The target is beta-D-galactosidase from Helicobacter.

Target sequence: MAVIGKLSSLQGLFSKTQELEDLYTYLKQVSDPKHPACQALLQRQASSMVKELTAGMRAIEIVYTPELGALETHREHIDFLLVVLGEEILHLADKTDLSAQEPYNLEKDQETYQHNSLCYQVPLHAGLLAILFPNDAHTTEAKKPGLIYKVVVKVPTSLIKFKL

Starting nanobody (VHH), numbered sequentially along the chain: QWQLVESGGGLVQAGGSLRLSCTASGFNFSKNPMGWYRQTAGNEREWVAFINSDGSTIYADSVKGRFTISRDNAKNTVYLQMNSLKPEDTAVYYCATETLEGNNAYLYWGQGTPVTVSS

All structures and binding outcomes described here are computational predictions rather than measurements.

The first trial introduces Pro33Asp/Asn52Phe into the nanobody, and predicted binding is improved. In CDR2, Asn52 only grazes target Ala46 and Ser47, whereas the larger Phe52 rests against Arg44 and Ser47. In CDR1, Pro33 has no lasting contact, and Asp33 just reaches target Ser47 and Ser48. Nearby, binder Asp54 gains contact with target Gln45, while Phe50 and Ile58 relinquish the residues now covered by Phe52. The aromatic ring plausibly covers this surface better than a small amide, although neither mutation is tested alone. Both enter the parent sequence, the best design so far, on which each new trial builds.

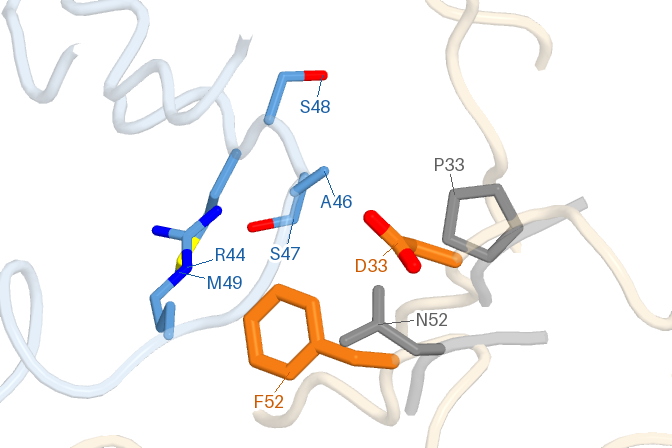
Pro33Asp/Asn52Phe beside target Arg44, Ser47 and Ser48, with old side chains in gray, new ones in orange and target residues in blue. Only one of the repeated predictions is pictured each time, with dashes for its possible hydrogen bonds; only those that persist from model to model count as bonds in the text.

Trial 2 makes Glu98Tyr/Tyr106Phe in CDR3, and computed binding goes down sharply. Binder Glu98 hydrogen bonds to target Ser48 and the Val50 backbone, while binder Tyr106 lies against target Lys108 and hydrogen bonds to Gln110. The variant cannot be placed reliably, so its contacts are unknown. A bulky ring at 98 may crowd the target strand, and phenylalanine lacks the hydroxyl of Tyr106. Neither mutation is kept.

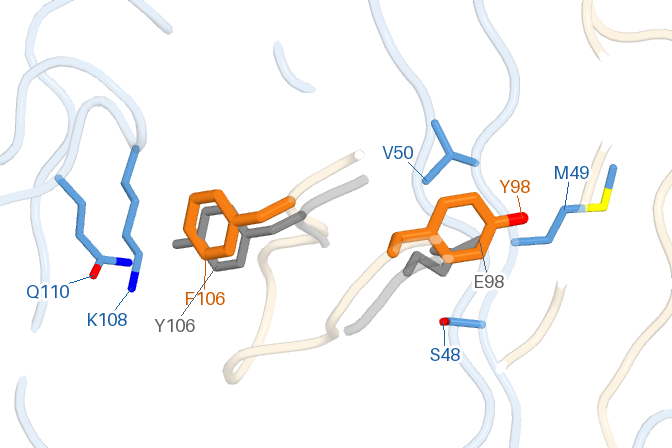
Glu98Tyr/Tyr106Phe with target Ser48, Val50, Lys108 and Gln110.

With Glu98Gln/Asn103Asp, trial 3 is predicted to bind better. Binder Gln98 keeps the hydrogen bond to target Ser48 and now bonds to that residue's backbone instead of Val50's. An amide can both donate and accept hydrogen bonds, which may suit this strand. Binder Asp103 stays against target Val152 but loses the asparagine's bonds to Tyr64, Thr140 and Lys150, and sits near the acidic Glu72 and Asp79, so its contacts do not explain the gain. Both mutations are carried forward.

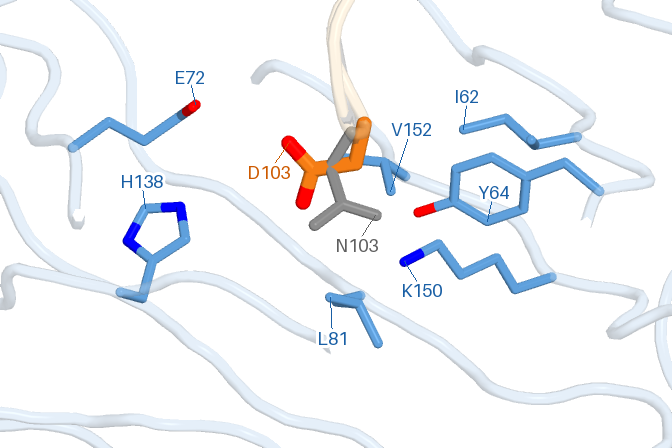
Asn103Asp among target Tyr64, Glu72, Lys150 and Val152.

In trial 4, Asp33Ala/Glu101Arg, predicted binding is greatly reduced. Binder Asp33 only brushes target Ser47 and Ser48, but Glu101 in CDR3 forms a salt bridge with target Lys108. No dependable complex emerges for the variant. Replacing the lysine's acidic partner with a positive charge is a plausible cause, though the two mutations are not separated. The parent sequence stands.

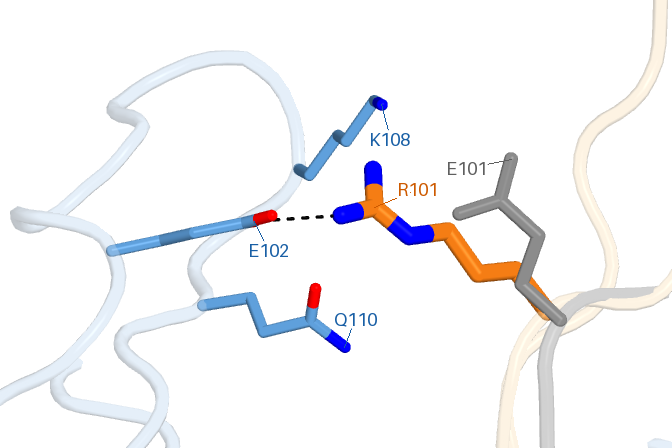
Glu101Arg near target Glu102, Lys108 and Gln110.

Trial 5, Phe52Arg/Asn104Tyr, is expected to be a much weaker binder. In the parent sequence, Phe52 covers target Arg44, Ser47 and Met49, and Asn104 in CDR3 hydrogen bonds to target Glu72 and Lys154. Arginine would bring positive charge toward Arg44, and tyrosine may be too large for the asparagine's polar site. Without a trustworthy structure both ideas remain conjecture, and the pair is discarded.

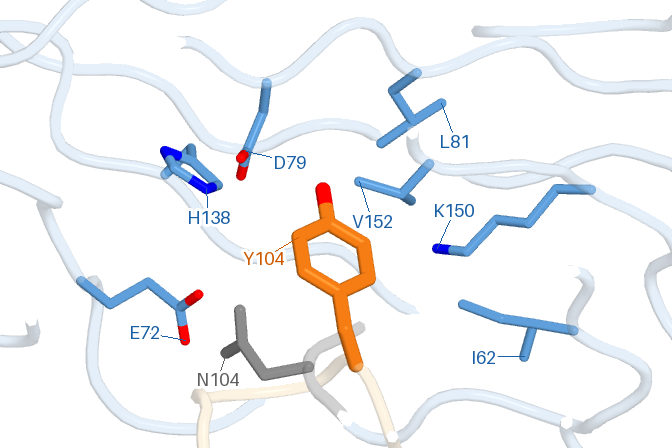
Asn104Tyr with target Glu72, Asp79, His138 and Val152.

Ile58Val/Tyr106Arg, in trial 6, leaves predicted binding essentially unchanged. The shorter Val58 in CDR2 still reaches target Met49. Binder Arg106 exchanges the tyrosine's packing against target Lys108 for a salt bridge with Glu107. Binder Asp103 also gains hydrogen bonds to target Glu72 and His74, while Asn104 loses its bonds to Glu72 and Lys154. These gains and losses may cancel, and the parent sequence is retained.

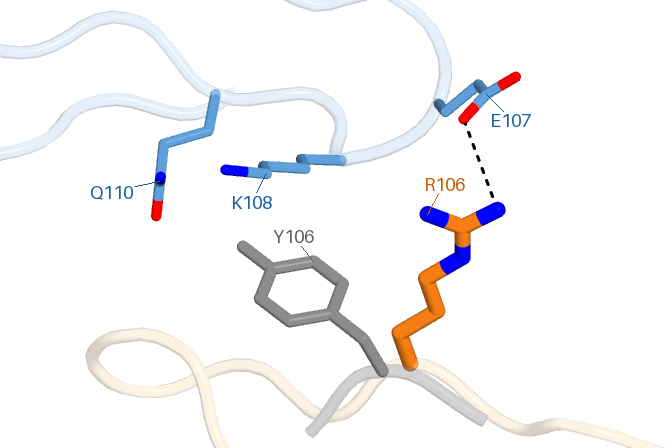
Tyr106Arg beside target Glu107, Lys108 and Gln110.

Trial 7 brings Leu100Asp/Glu101Gly, and the nanobody is far less likely to bind, by the model. Leu100 in CDR3 nestles against target Ser48, Ile62 and Tyr64, and binder Glu101 pairs with target Lys108. Neither replacement holds a steady contact, and binder Ala105 also leaves target Ile60. Losing a hydrophobic anchor together with a salt bridge probably accounts for the drop, and both mutations are set aside.

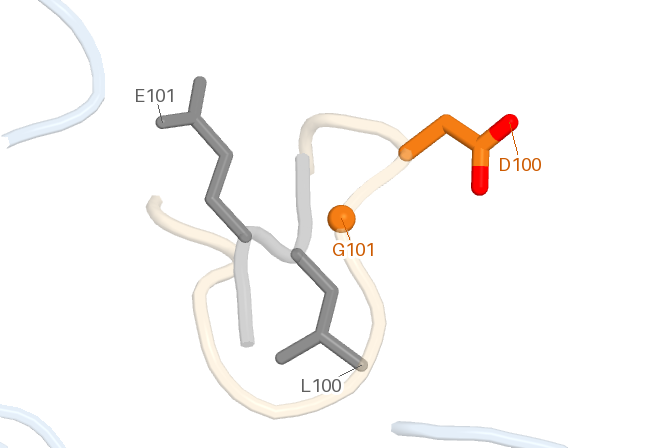
Leu100Asp/Glu101Gly, with the old binder laid onto the new pose and no target residue near enough to draw.

After Asp33Ala/Gln98Asn in trial 8, computed binding stays about level. Binder Ala33 still skims target Ser48, and Asn98 keeps a hydrogen bond to that serine while losing the one to its backbone. Binder Asn104 adds a bond to target His74. A shorter amide thus seems acceptable at 98, and the apparent tolerance of Ala33 points toward Glu101Arg as the main liability in trial 4. The parent sequence does not change.

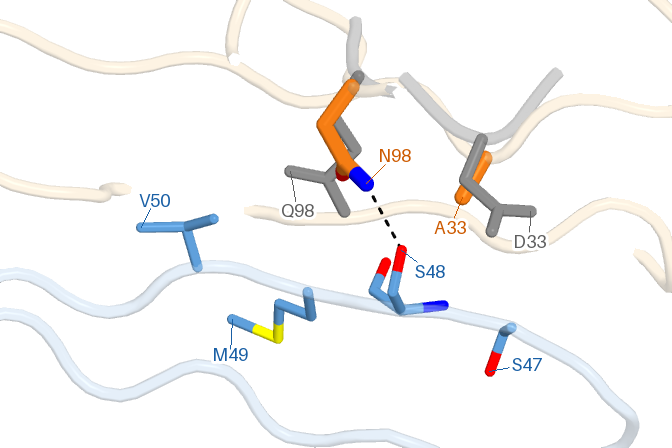
Asp33Ala/Gln98Asn along target Ser47, Ser48, Met49 and Val50.

Trial 9 tests Gly102Leu/Tyr106Asn, which is predicted to bind far worse. Binder Gly102 has only glancing contact with target Tyr64, and Tyr106 leans on target Lys108. The variant finds no convincing position on the target. Glycine may permit a CDR3 turn that leucine cannot adopt, and asparagine offers the lysine less surface than a ring does. Neither mutation is retained.

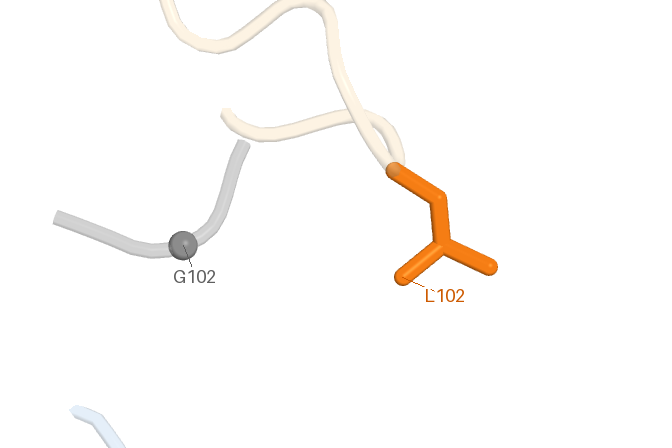
Gly102Leu, with the variant laid onto the earlier design's pose and no target residue close enough to show.

For Asp103Tyr/Leu107Lys, trial 10, computed binding falls steeply. Binder Asp103 contacts target Val152, while Leu107 in CDR3 makes a hydrophobic contact with target Val50. The new arrangement is too uncertain to interpret. A charged lysine would be a poor partner for valine, and tyrosine adds considerable bulk at 103, so either could contribute. The pair is dropped.

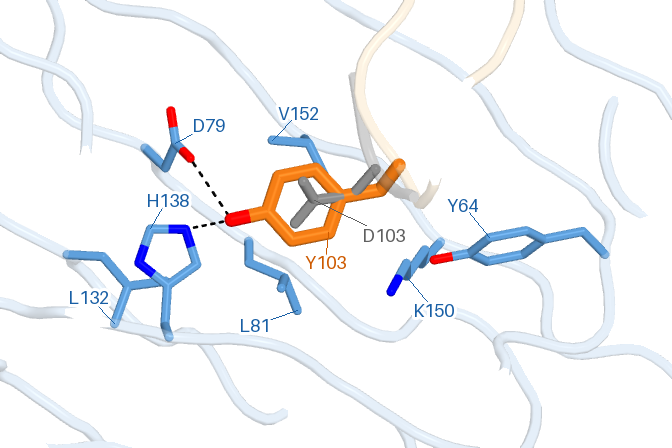
Asp103Tyr among target Tyr64, Asp79, Leu81, His138 and Val152.

Trial 11 combines Gln98Glu/Asn104Asp, and predicted binding is reduced. Binder Glu98 recovers its earlier contacts with target Met49 and the Val50 backbone but gives up the bond to the Ser48 backbone. Binder Asp104 forms a salt bridge with target Lys154 and a hydrogen bond to Gln110, yet it faces the like charges of Asp79 and of Glu72, formerly the asparagine's partner. This trial alone cannot tell which added acid is costly, and neither is kept.

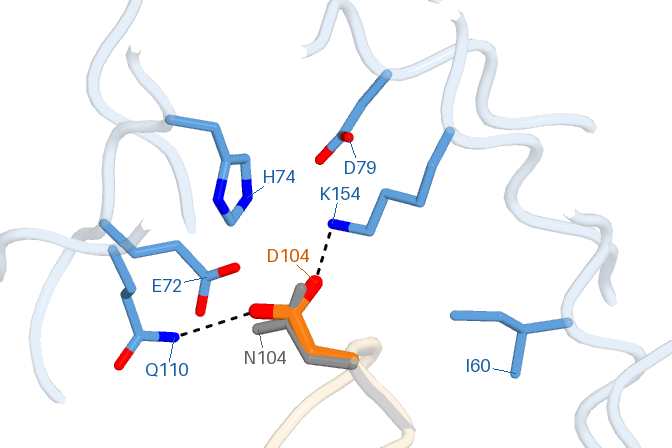
Asn104Asp with target Glu72, Asp79, Gln110 and Lys154.

The variant in trial 12, Asp54Pro/Asp103Tyr, is expected to be a weaker binder. Binder Tyr103 hydrogen bonds to target Asp79 and His138 and fits against Leu81, Lys150 and Val152. However, Pro54 in CDR2 retains little of the aspartate's contact with target Gln45, and binder Phe52 and Leu100 lose target Arg44 and Tyr64, respectively. The tyrosine's new contacts apparently fail to offset these losses, which could stem from its bulk or from proline's rigidity. The parent sequence remains in place.

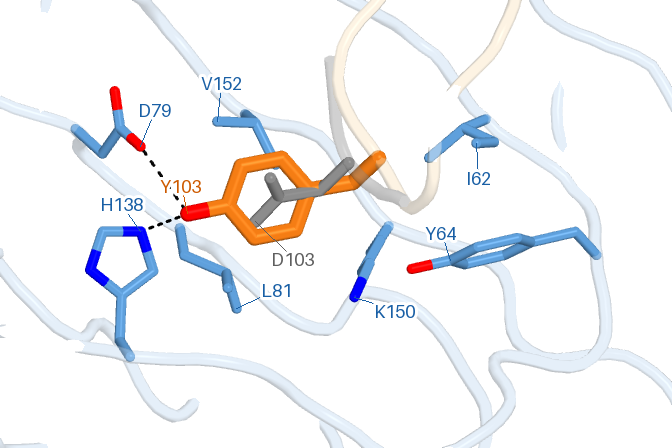
Asp103Tyr beside target Asp79, Leu81, His138 and Lys150.

With Glu101Lys/Tyr106Gln in trial 13, computed binding goes down markedly. Binder Lys101 puts a like charge where the salt bridge to target Lys108 was, and Gln106 scarcely reaches that lysine or Glu107. Binder Asp103 gains hydrogen bonds to target Glu72, His74 and His138 as Asn104 loses its own. Weakening both interactions with Lys108 is the likely cause of the decline, and the mutations are discarded.

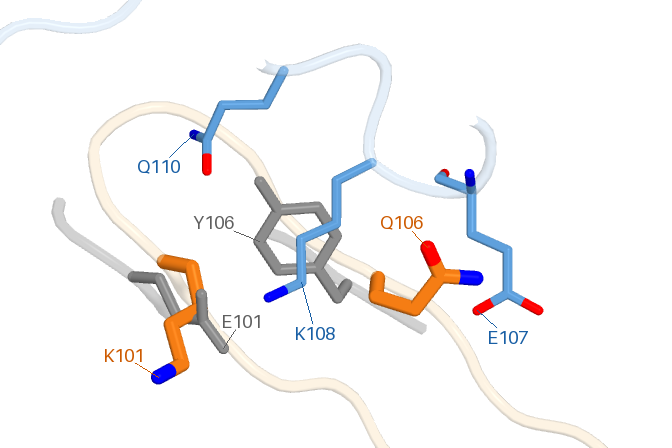
Glu101Lys/Tyr106Gln near target Glu107, Lys108 and Gln110.

Trial 14, Ile58Val/Glu101Arg, is predicted to bind worse. Binder Val58 preserves the contact with target Met49, as it does in trial 6, so suspicion falls on Arg101, which lies near target Lys108 in place of the bridging glutamate. Binder Asp103 gains a hydrogen bond to target His138 and a salt bridge with Lys154, seemingly too little to compensate for leaving Lys108 without an acidic partner. The parent sequence is kept.

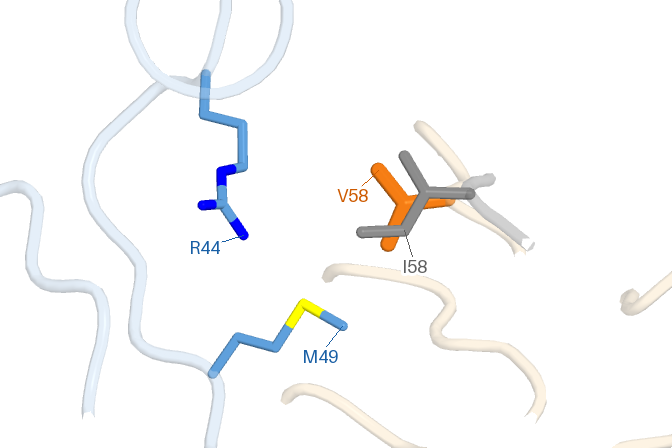
Ile58Val with target Arg44 and Met49.

In trial 15, Asn28Thr/Asn104Asp, predicted binding is about unchanged. Position 28 in CDR1 has no persistent target contact with either side chain. Binder Asp104 again pairs with target Lys154 and bonds to Gln110 while lying near Glu72 and Asp79, so attraction and repulsion may balance. This suggests that the loss in trial 11 comes mainly from Gln98Glu. Neither mutation is adopted.

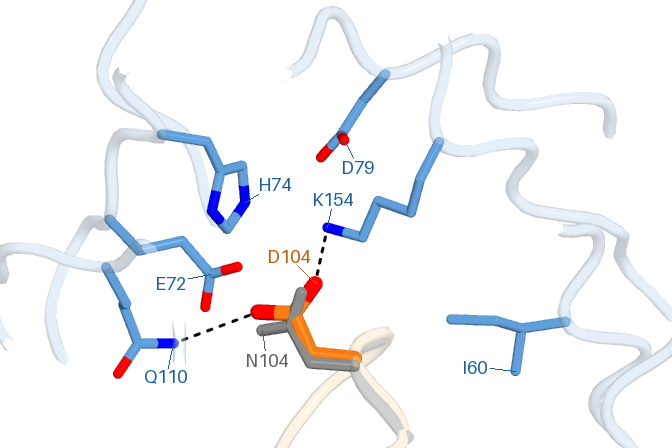
Asn104Asp among target Glu72, His74, Asp79, Gln110 and Lys154.

Asp33Pro/Ser53Pro, trial 16, makes the nanobody much less likely to bind, by the model. Binder Asp33 only lightly meets target Ser47 and Ser48, and Ser53 in CDR2 has no stable contact, so direct interactions explain little. The variant yields no reliable binding geometry. Since the starting design accommodates Pro33, a proline at 53 may be distorting the loop beside Phe52. Both mutations are rejected.

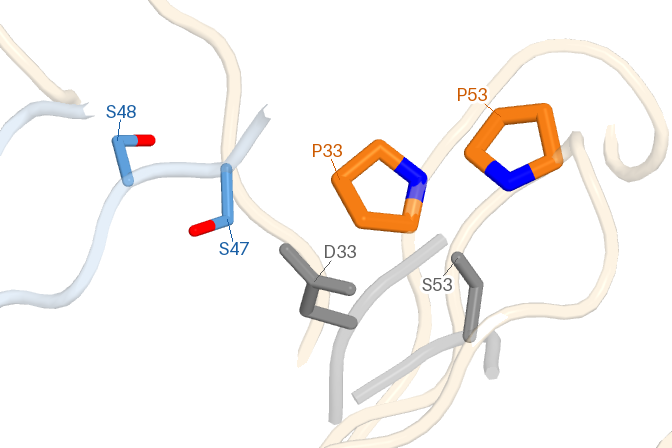
Asp33Pro/Ser53Pro near target Ser47 and Ser48.

Trial 17 introduces Thr99Glu/Glu101Arg, and computed binding goes up. Binder Thr99 has no lasting contact, but Glu99 takes over the salt bridge with target Lys108. Binder Arg101 now bridges to target Glu102 and lies along Lys108 despite their like charges. Binder Asp33 also settles against target Ser47, and Asn104 trades its bond to Glu72 for contact with His74. Arg101 accompanies losses in trials 4 and 14, so its value here probably depends on Glu99 satisfying the lysine. Both mutations are kept.

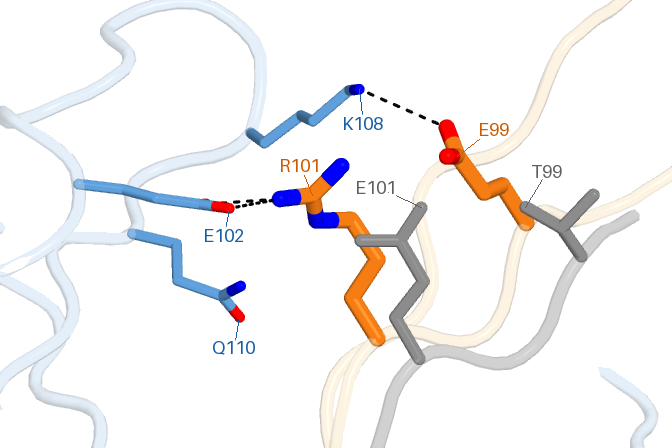
Thr99Glu/Glu101Arg with target Glu102, Lys108 and Gln110.

The best design overall therefore carries Pro33Asp/Asn52Phe/Glu98Gln/Thr99Glu/Glu101Arg/Asn103Asp. It is predicted to bind far better than the starting nanobody, with moderate confidence in the modelled interface.

Final sequence: QWQLVESGGGLVQAGGSLRLSCTASGFNFSKNDMGWYRQTAGNEREWVAFIFSDGSTIYADSVKGRFTISRDNAKNTVYLQMNSLKPEDTAVYYCATQELRGDNAYLYWGQGTPVTVSS

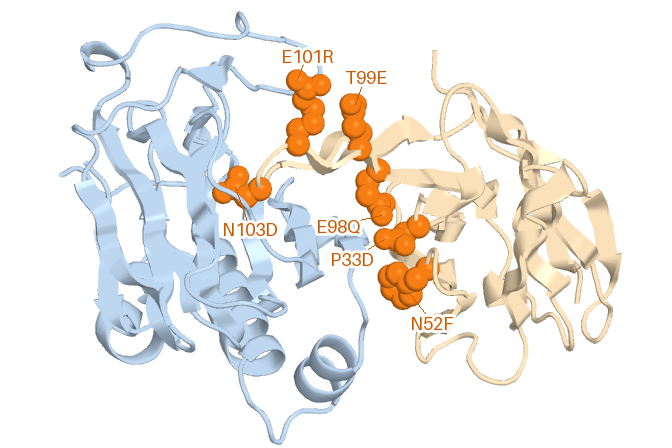
The whole final complex, with the target in pale blue, the binder in pale orange and side chains that differ from the start as orange spheres.

The predictions favor a binder that covers the target's stretch from Arg44 to Lys51 with aromatic and aliphatic side chains. Binder Trp47, Phe50, Phe52 and Ile58 surround target Met49, with valine apparently tolerated at 58, while Leu107 and a hydrogen bond from Tyr37 engage target Val50. At binder position 98, a neutral amide bonding to target Ser48 appears preferable to an acid. Binder Leu100 and Ala105 supply hydrophobic contact with target Ile62, Tyr64 and Ile60.

Around target Lys108, the predictions favor an acid at binder position 99 or 101, and arginine at 101 only alongside Glu99. Binder position 106 suits tyrosine, or an arginine that reaches target Glu107. Small polar residues, Asp103 and either asparagine or aspartate at 104, fit the mixed charges around target Glu72, Asp79 and Lys154.

The changes to avoid in the binder are those that leave target Lys108 without an acidic partner, put charge at 52, 100 or 107, place tyrosine at 98, 103 or 104, add bulk at Gly102, or introduce proline at 53 or 54. Because every trial changes two residues, these preferences are inferences from paired mutations.